Designing a minibinder against the DUF2267 domain-containing protein from Dietzia timorensis

The binder covers a helical stretch of this target and the long loop that follows it. The surface mixes exposed hydrophobic side chains with several acidic ones, so a partner has both shape and charge to match.

Target sequence: MALTDTQRGDGVDDFLTQVREKASQLSSNTEAETVTNVVLEVLADAVSVEQMAELLKSVPDLLTPSGKSVAGNPDQIDVQHFLKRVQDESEFTDEGLAEPHARAVLSTVAEWVPGDQLDDTLAQLPKSLRDLFTVNP

Starting binder, 68 residues: SKEKILIKLFSPIEKEAKRTGRSIASVFLRYFWEARRDLGPEAAKAFKEFFLEYAEMRKELRKKKKKQ

In silico complex, binder last:
């Protein structure tokens, strides 16, 4: 019941707490929110407008810390490009942390969205990116 | 009509996406977050609801084009 009440009112703190459980170097929900916004923005360039809209029905409304848009081609995003954008655009993603940060966010998204929406999202992504939606083996 | 309203509302976002090479969703997210920061959560939620409707409209238009 408590998680349901939080999700109905805000959901942001619960989502960000789950991200931080997977990326312990993020020391506050503000840092986790920054990383999450960056990862979601990069994801938005990797999937169709329609698929991103479906995901946004289940992900809480976060505040953006980022100021600059980055030009991209959604059809050309592979895991290395994805992670480089996360590292370059996220203030709190130091060298070597892009993959664990992206994984923490995307695996949390995977837990929050309905399974059919997750399947549809993964179908639009190259295999290398799909692995980021799971917790590290 | 609702379709005309959605087209007008999202035309600037479509133009920016084309100009910058970003997806429409990525451009929307930036403006959505700025609206939440500057105008508050109710205005941003309304904008998000319009985006969800806009996305559904695009999906239906794609279905019609494929059948033609």

All structures and outcomes here are computed predictions of the interface, and none is an experimental measurement. Each mutant is built on the current lead, the best design so far, and compared with it. Changes are always in the binder, and residues belong to the binder unless marked as the target's.

1. I24→E, L29→Q and R62→E. In helix 2, I24 rests against target V49 and L29 against target L56, while R62 in helix 3 forms a salt bridge with target E50. Computed binding goes down sharply, and the mutant has no reliable placement on the target. Making two hydrophobic contacts polar and facing an acid with another acid could each hurt, but their effects can't be separated.

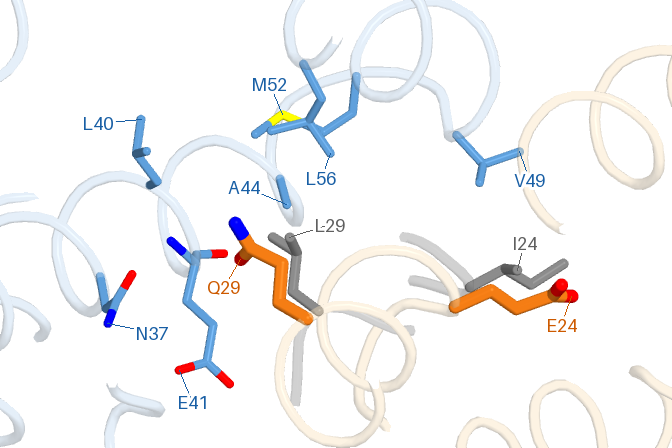
L29→Q and I24→E near target L40, V49, M52 and L56, with old side chains gray, new ones orange and target residues blue. Here and below, any dashes link polar atoms that lie close in one sampled model; the text follows the consensus of the predictions, so the two can differ.

2. I24→Y, again replacing the side chain that meets target V49. The change is predicted to be deleterious, so the starting design remains the lead. The binder's position becomes uncertain. A plausible reading is that this spot suits isoleucine's shape better than a large polar ring.

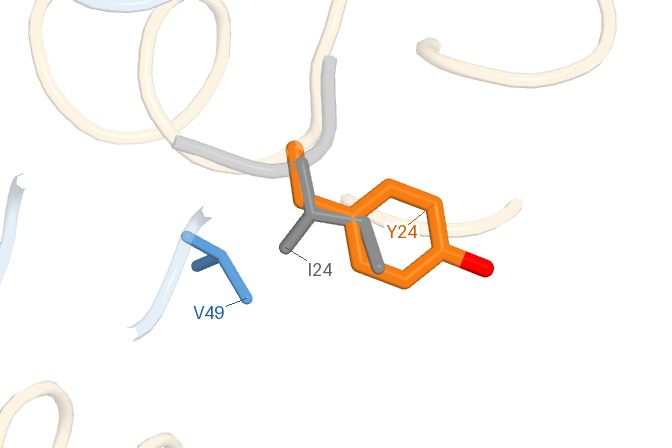
I24→Y beside target V49.

3. S23→V, I24→V, R36→M and F51→A. Loop residue S23 hydrogen-bonds to target D45 and the backbone of target A44. I24 touches target V49, R36 lies against target D61 and L63, and F51 covers target V49, A53 and L56. This mutant is predicted to bind far more weakly, with no dependable pose. Losing the serine hydroxyl and the phenyl ring are both reasonable suspects.

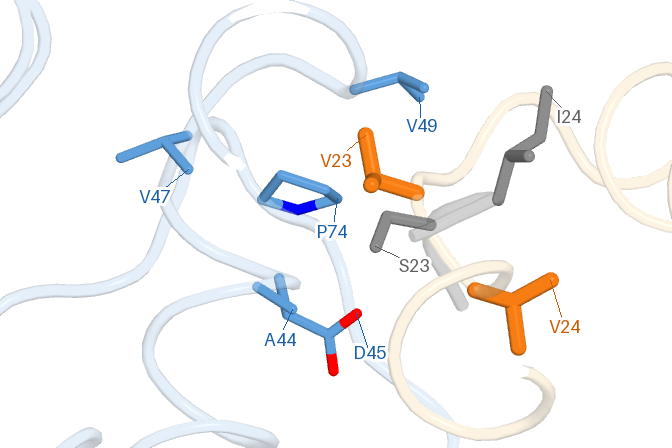
S23→V and I24→V laid onto the earlier design's pose, near target A44, D45 and V49.

4. L29→M, R30→K, W33→N and K59→N. L29 meets target L56, R30 hydrogen-bonds to target S69, W33 spreads over target N37, E41 and T64, and K59 grazes target E50. The set is predicted to weaken binding and is dropped. There is no trustworthy pose to inspect, though asparagine probably covers much less surface than tryptophan.

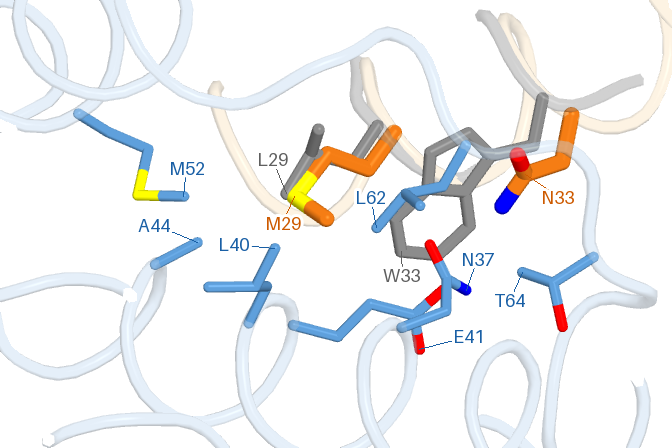
W33→N and L29→M near target N37, L40, E41, M52 and T64.

5. T20→V, K45→R and R62→K. T20 in helix 1 brushes target A71 and G72, K45 has no consistent partner, and R62 pairs with target E50. Computed binding goes up, and this becomes the current lead. V20 keeps the light contact, R45 just reaches target D61, and K62 preserves the salt bridge. Elsewhere, R22 gains bonds to target E89 and the V70 backbone, and K59 pairs with target E54. These extra polar contacts may explain the gain, but no single change can be credited.

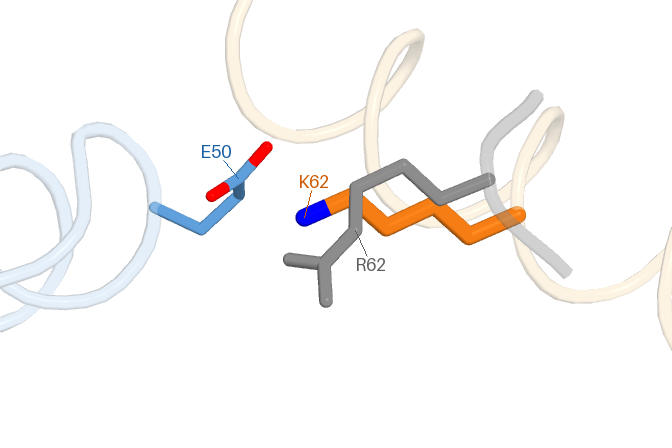
R62→K beside target E50.

6. A25→L, R36→G and R45→Y. A25 sits against target M52, R36 against target L63, and R45 at the edge of target D61. The combination is predicted to be strongly deleterious. L25 reaches target A44, M52 and L63, and Y45 meets target R8 and D61, but G36 loses contact and S23 loses its bond to the target A44 backbone. Leucine may crowd a tight spot, and glycine may destabilize helix 2.

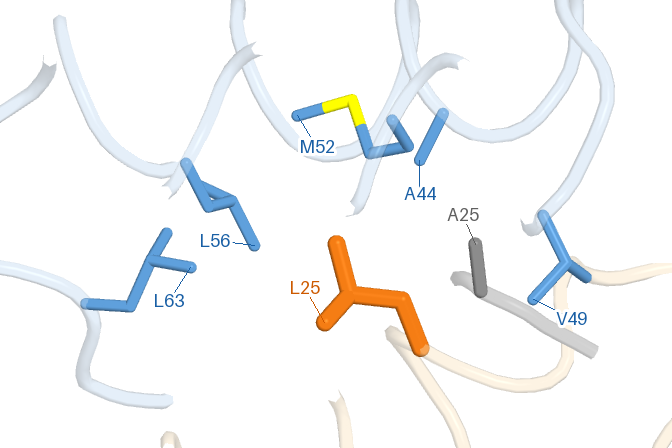
A25→L among target A44, V49, M52, L56 and L63.

7. R22→W, R36→V and K48→I. Loop residue R22 forms salt bridges with target E41, D45 and E89, and R36 touches target L63. K48 pairs with target D61 while lying against target L56 and bonding to its backbone. Predicted binding falls steeply, and no convincing complex emerges. Stripping two well-connected positive charges from an acidic surface is a likely cause.

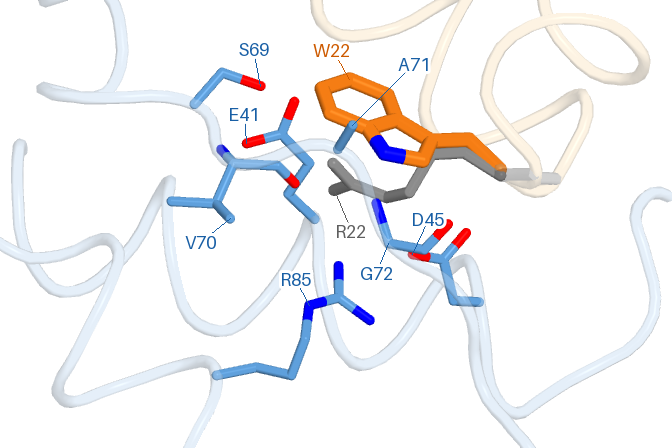
R22→W laid onto the earlier design's pose, near target E41, D45, V70 and R85.

8. R36→A shortens the helix 2 side chain resting on target L63. It is predicted to be beneficial and is carried into the lead. Alanine still touches target L63, and now F32 does too. W33 gains a hydrogen bond to the target L62 backbone, and R22 gains one to target S69. A small, helix-friendly residue probably lets the target's loop settle closer. Methionine, glycine and valine appeared here only alongside other changes, so their own effects are unknown.

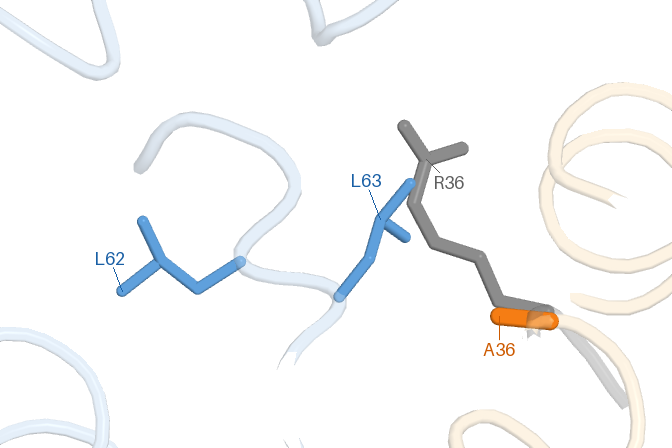
R36→A beside target L62 and L63.

9. K48→Y replaces the helix 3 lysine that engages target L56 and D61. Alone, it is predicted to weaken binding greatly, and the binder no longer docks convincingly. Lysine appears to do three jobs: its carbon chain covers the leucine, while its amine bonds to the backbone and pairs with the aspartate. Neither tyrosine nor the earlier isoleucine can supply all three.

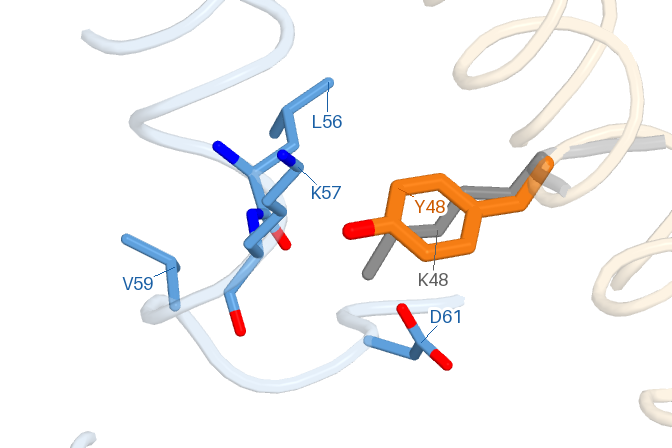
K48→Y laid onto the earlier design's pose, near target L56, K57, V59 and D61.

10. K18→E, K65→G, K66→L and K67→L. These lysines, one in helix 1 and three in the C-terminal tail, have no lasting contact with the target. The mutant is predicted to bind more tightly and takes over as lead. The new residues make no steady contacts either, although A25 now meets target V49 and E56 pairs with target K57. The contacts don't explain how this comes about; lower positive charge on the binder is one possibility.

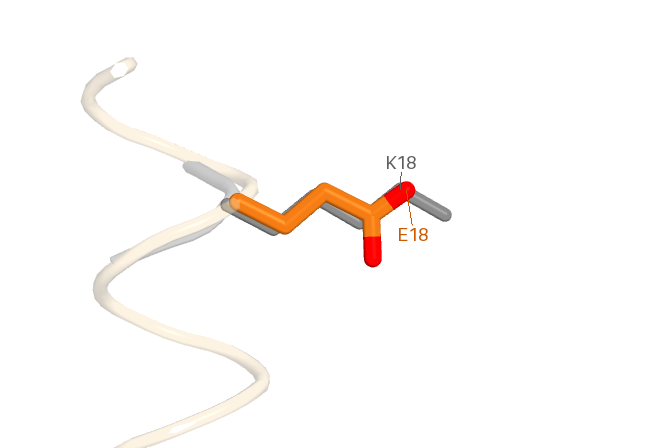
K18→E, with no target residue close enough to be drawn.

11. S26→A, W33→R and K59→L. S26 hydrogen-bonds to target D45. W33 covers target N37, E41, L63, P65 and S66 and bonds to the target L62 backbone, while K59 pairs with target E54. The set is predicted to be neutral, so the lead stands. R33 keeps the backbone bond and much of the coverage, adding a hydrogen bond to target N37 and a salt bridge with target E41. That may offset the polar bonds that A26 and L59 give up.

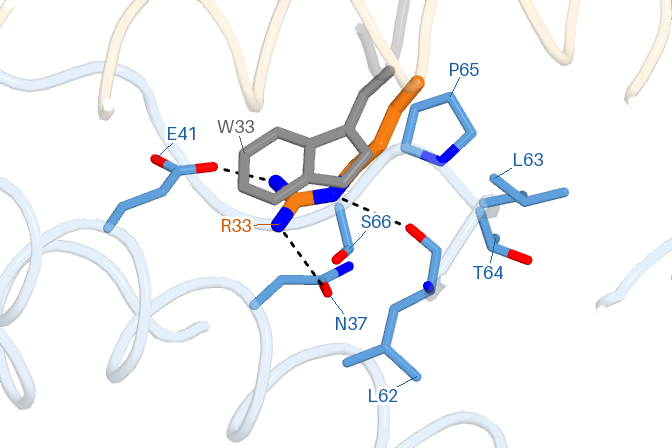
W33→R near target N37, E41 and loop residues L62 to S66.

12. S26→A, W33→V and K59→E alter the same three positions, which in the lead meet target D45, the N37/E41 and loop patch, and E54. Computed binding goes down. V33 touches only target L63, T64 and P65, and E59 forms no salt bridge. Since the previous mutant also carries A26, the difference lies at 33, 59 or both. Valine may be too short, and glutamate may be repelled by target E50 and E54.

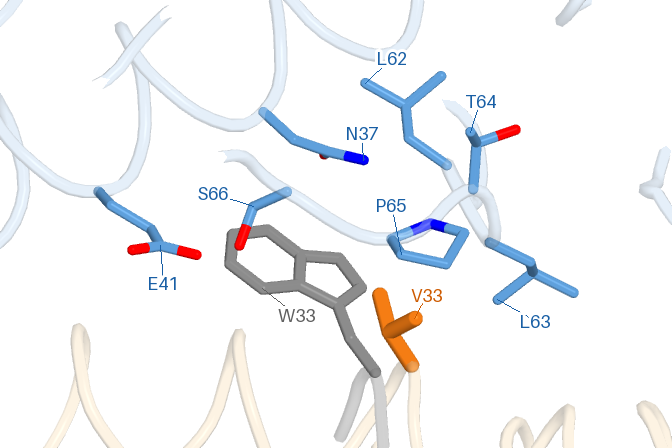
W33→V near target N37, E41 and loop residues L62 to S66.

13. I24→F puts a purely hydrophobic ring where isoleucine meets target V49. The change is predicted to be highly deleterious. F24 still touches that valine, while R22 shifts its packing from target D45 to A71. Together with the tyrosine result, this suggests that an aromatic ring fits poorly here and may disturb the adjoining binder loop.

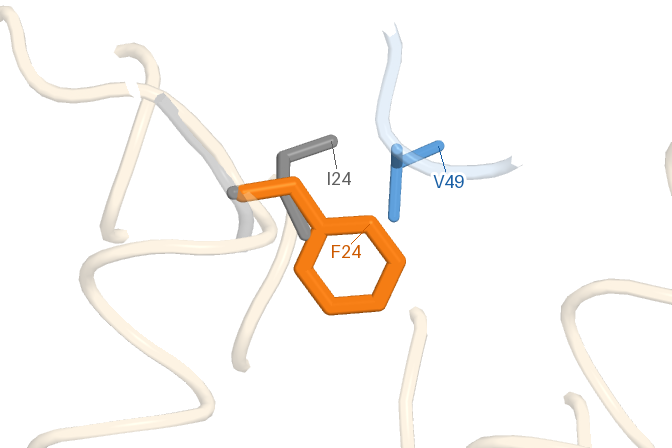
I24→F beside target V49.

14. R30→W replaces an arginine that pairs with target E41 and hydrogen-bonds to target S66 and the G67 backbone. Computed binding stays about level, and the lead keeps arginine. W30 lies against target E41 and hydrogen-bonds to it, but lacks the loop bonds. Those bonds seem dispensable, at least when a large side chain still engages the glutamate.

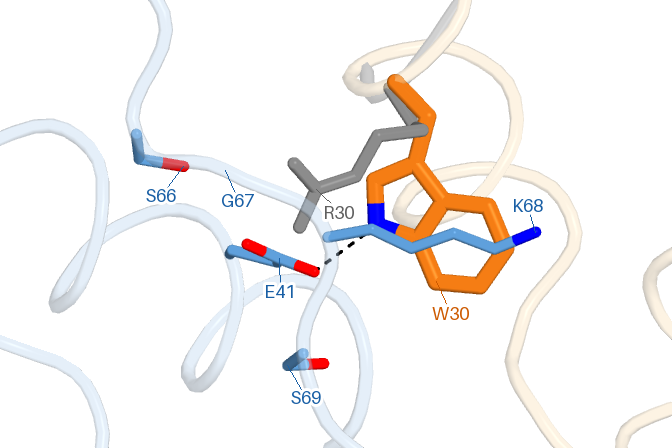
R30→W near target E41, S66, G67 and S69.

15. L29→V, F32→Y, R45→L and K62→R. L29 contacts target L56, F32 lies over target D61 and L63, and R45 and K62 now form salt bridges with target D61 and E50 respectively. The mutant is predicted to bind much more weakly. V29 moves to target E41 and M52, Y32 hydrogen-bonds to target D61, L45 touches that aspartate without a charge, and R62 keeps its bridge. The lost charge pair and the shorter residue at 29 may outweigh the new hydrogen bond.

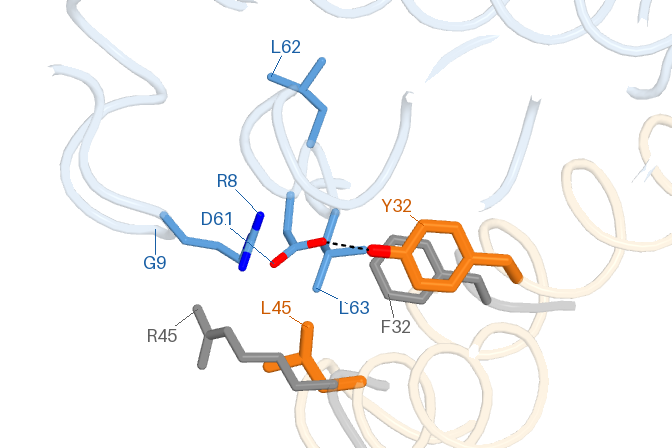
R45→L and F32→Y near target R8, D61 and L63.

16. V20→Q, R45→N and L52→A. V20 makes a backbone-to-backbone hydrogen bond with target G72, R45 pairs with target D61, and L52 leans on target A53 and K57. These changes are predicted to be deleterious. Q20 loses contact, N45 and A52 only graze the target, and E56 loses its bridge to target K57. The cost may be shared across all three weakened sites.

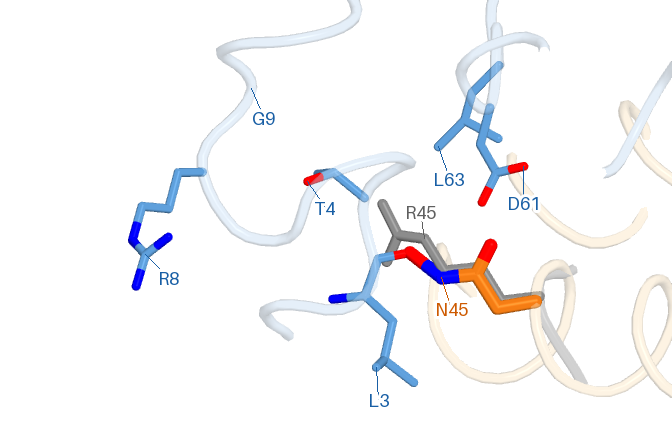
R45→N near target R8, D61 and L63.

17. R22→Y, A25→S, F28→V and A55→M. R22 pairs with target E41 and D45, and A25 nestles against target V49 and M52. F28 lightly touches target L56, as A55 does target V49, E50 and A53. Computed binding drops a long way. The binder shifts, Y22 contacts only target A71, V28 loses contact, and S23 loses two hydrogen bonds. M55 makes fuller contact, which apparently cannot make up for the disrupted loop network.

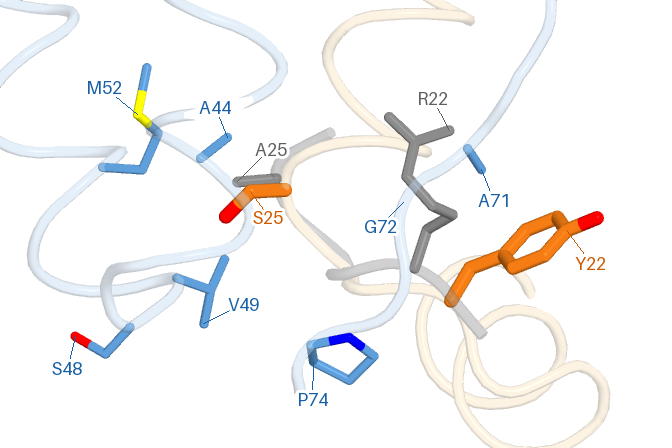
R22→Y and A25→S near target A44, V49, M52 and A71.

18. V20→L, F28→K, F32→S and K62→A. V20 bonds to the target G72 backbone, F28 skims target L56, F32 covers target D61 and L63, and K62 pairs with target E50. The set is predicted to weaken binding severely, leaving no credible pose. Losing two phenylalanines could harm both the interface and the binder's own fold, and a salt bridge goes as well.

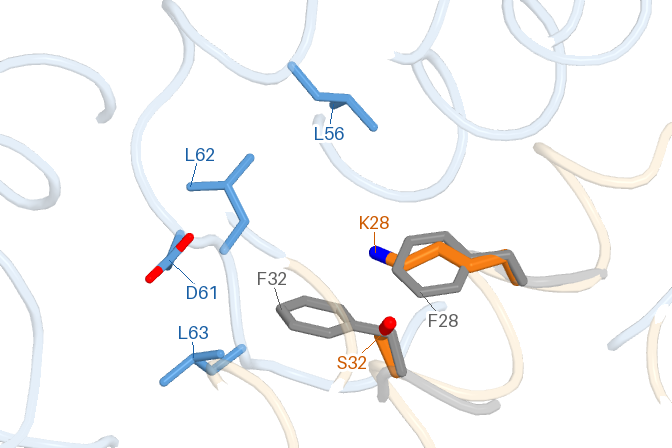
F32→S and F28→K near target L56, D61, L62 and L63.

The best design overall is mutant 10, which carries K18→E, T20→V, R36→A, K45→R, R62→K, K65→G, K66→L and K67→L. It is predicted to bind far more tightly than the start, with a confidently modelled interface.

Final binder: SKEKILIKLFSPIEKEAERVGRSIASVFLRYFWEAARDLGPEAARAFKEFFLEYAEMRKELKKKGLLQ

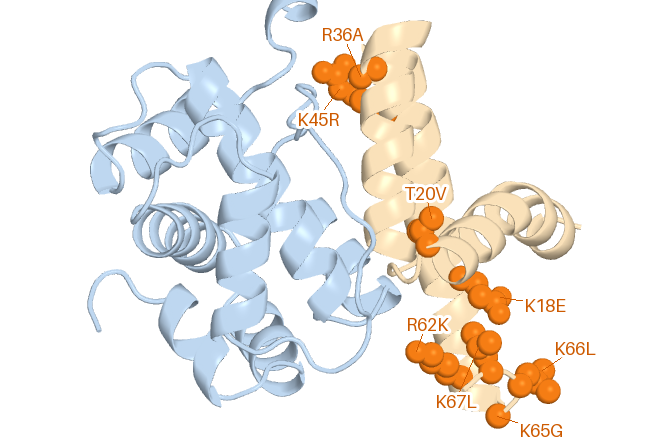
The whole final complex, with the target pale blue, the binder pale orange and side chains that differ from the start as orange spheres.

For this target, the predictions favor a closely fitted hydrophobic center bordered by positive charges. Single changes give the clearest advice: isoleucine at binder position 24 against target V49, lysine at 48 for target L56 and D61, and alanine in place of arginine at 36 beside target L63. Position 30 accepts either arginine or tryptophan against target E41.

The remaining preferences come from grouped changes and are less certain. Binder A25, L29, F32, F51 and L52 supply the nonpolar cover for target V49, M52, A53, L56 and L63. R22 and S23 anchor the region around target E41, A44 and D45, and position 33 seems to need a long side chain that can donate a hydrogen bond. The best design also keeps R45 facing target D61, and R58 and K62 facing target E50, while shedding lysines that make no contact. The predictions argue against aromatic rings at 24 and tyrosine at 48 and, more tentatively, against removing the charge at 22 or 45, enlarging 25, or placing acids opposite target E50 and E54.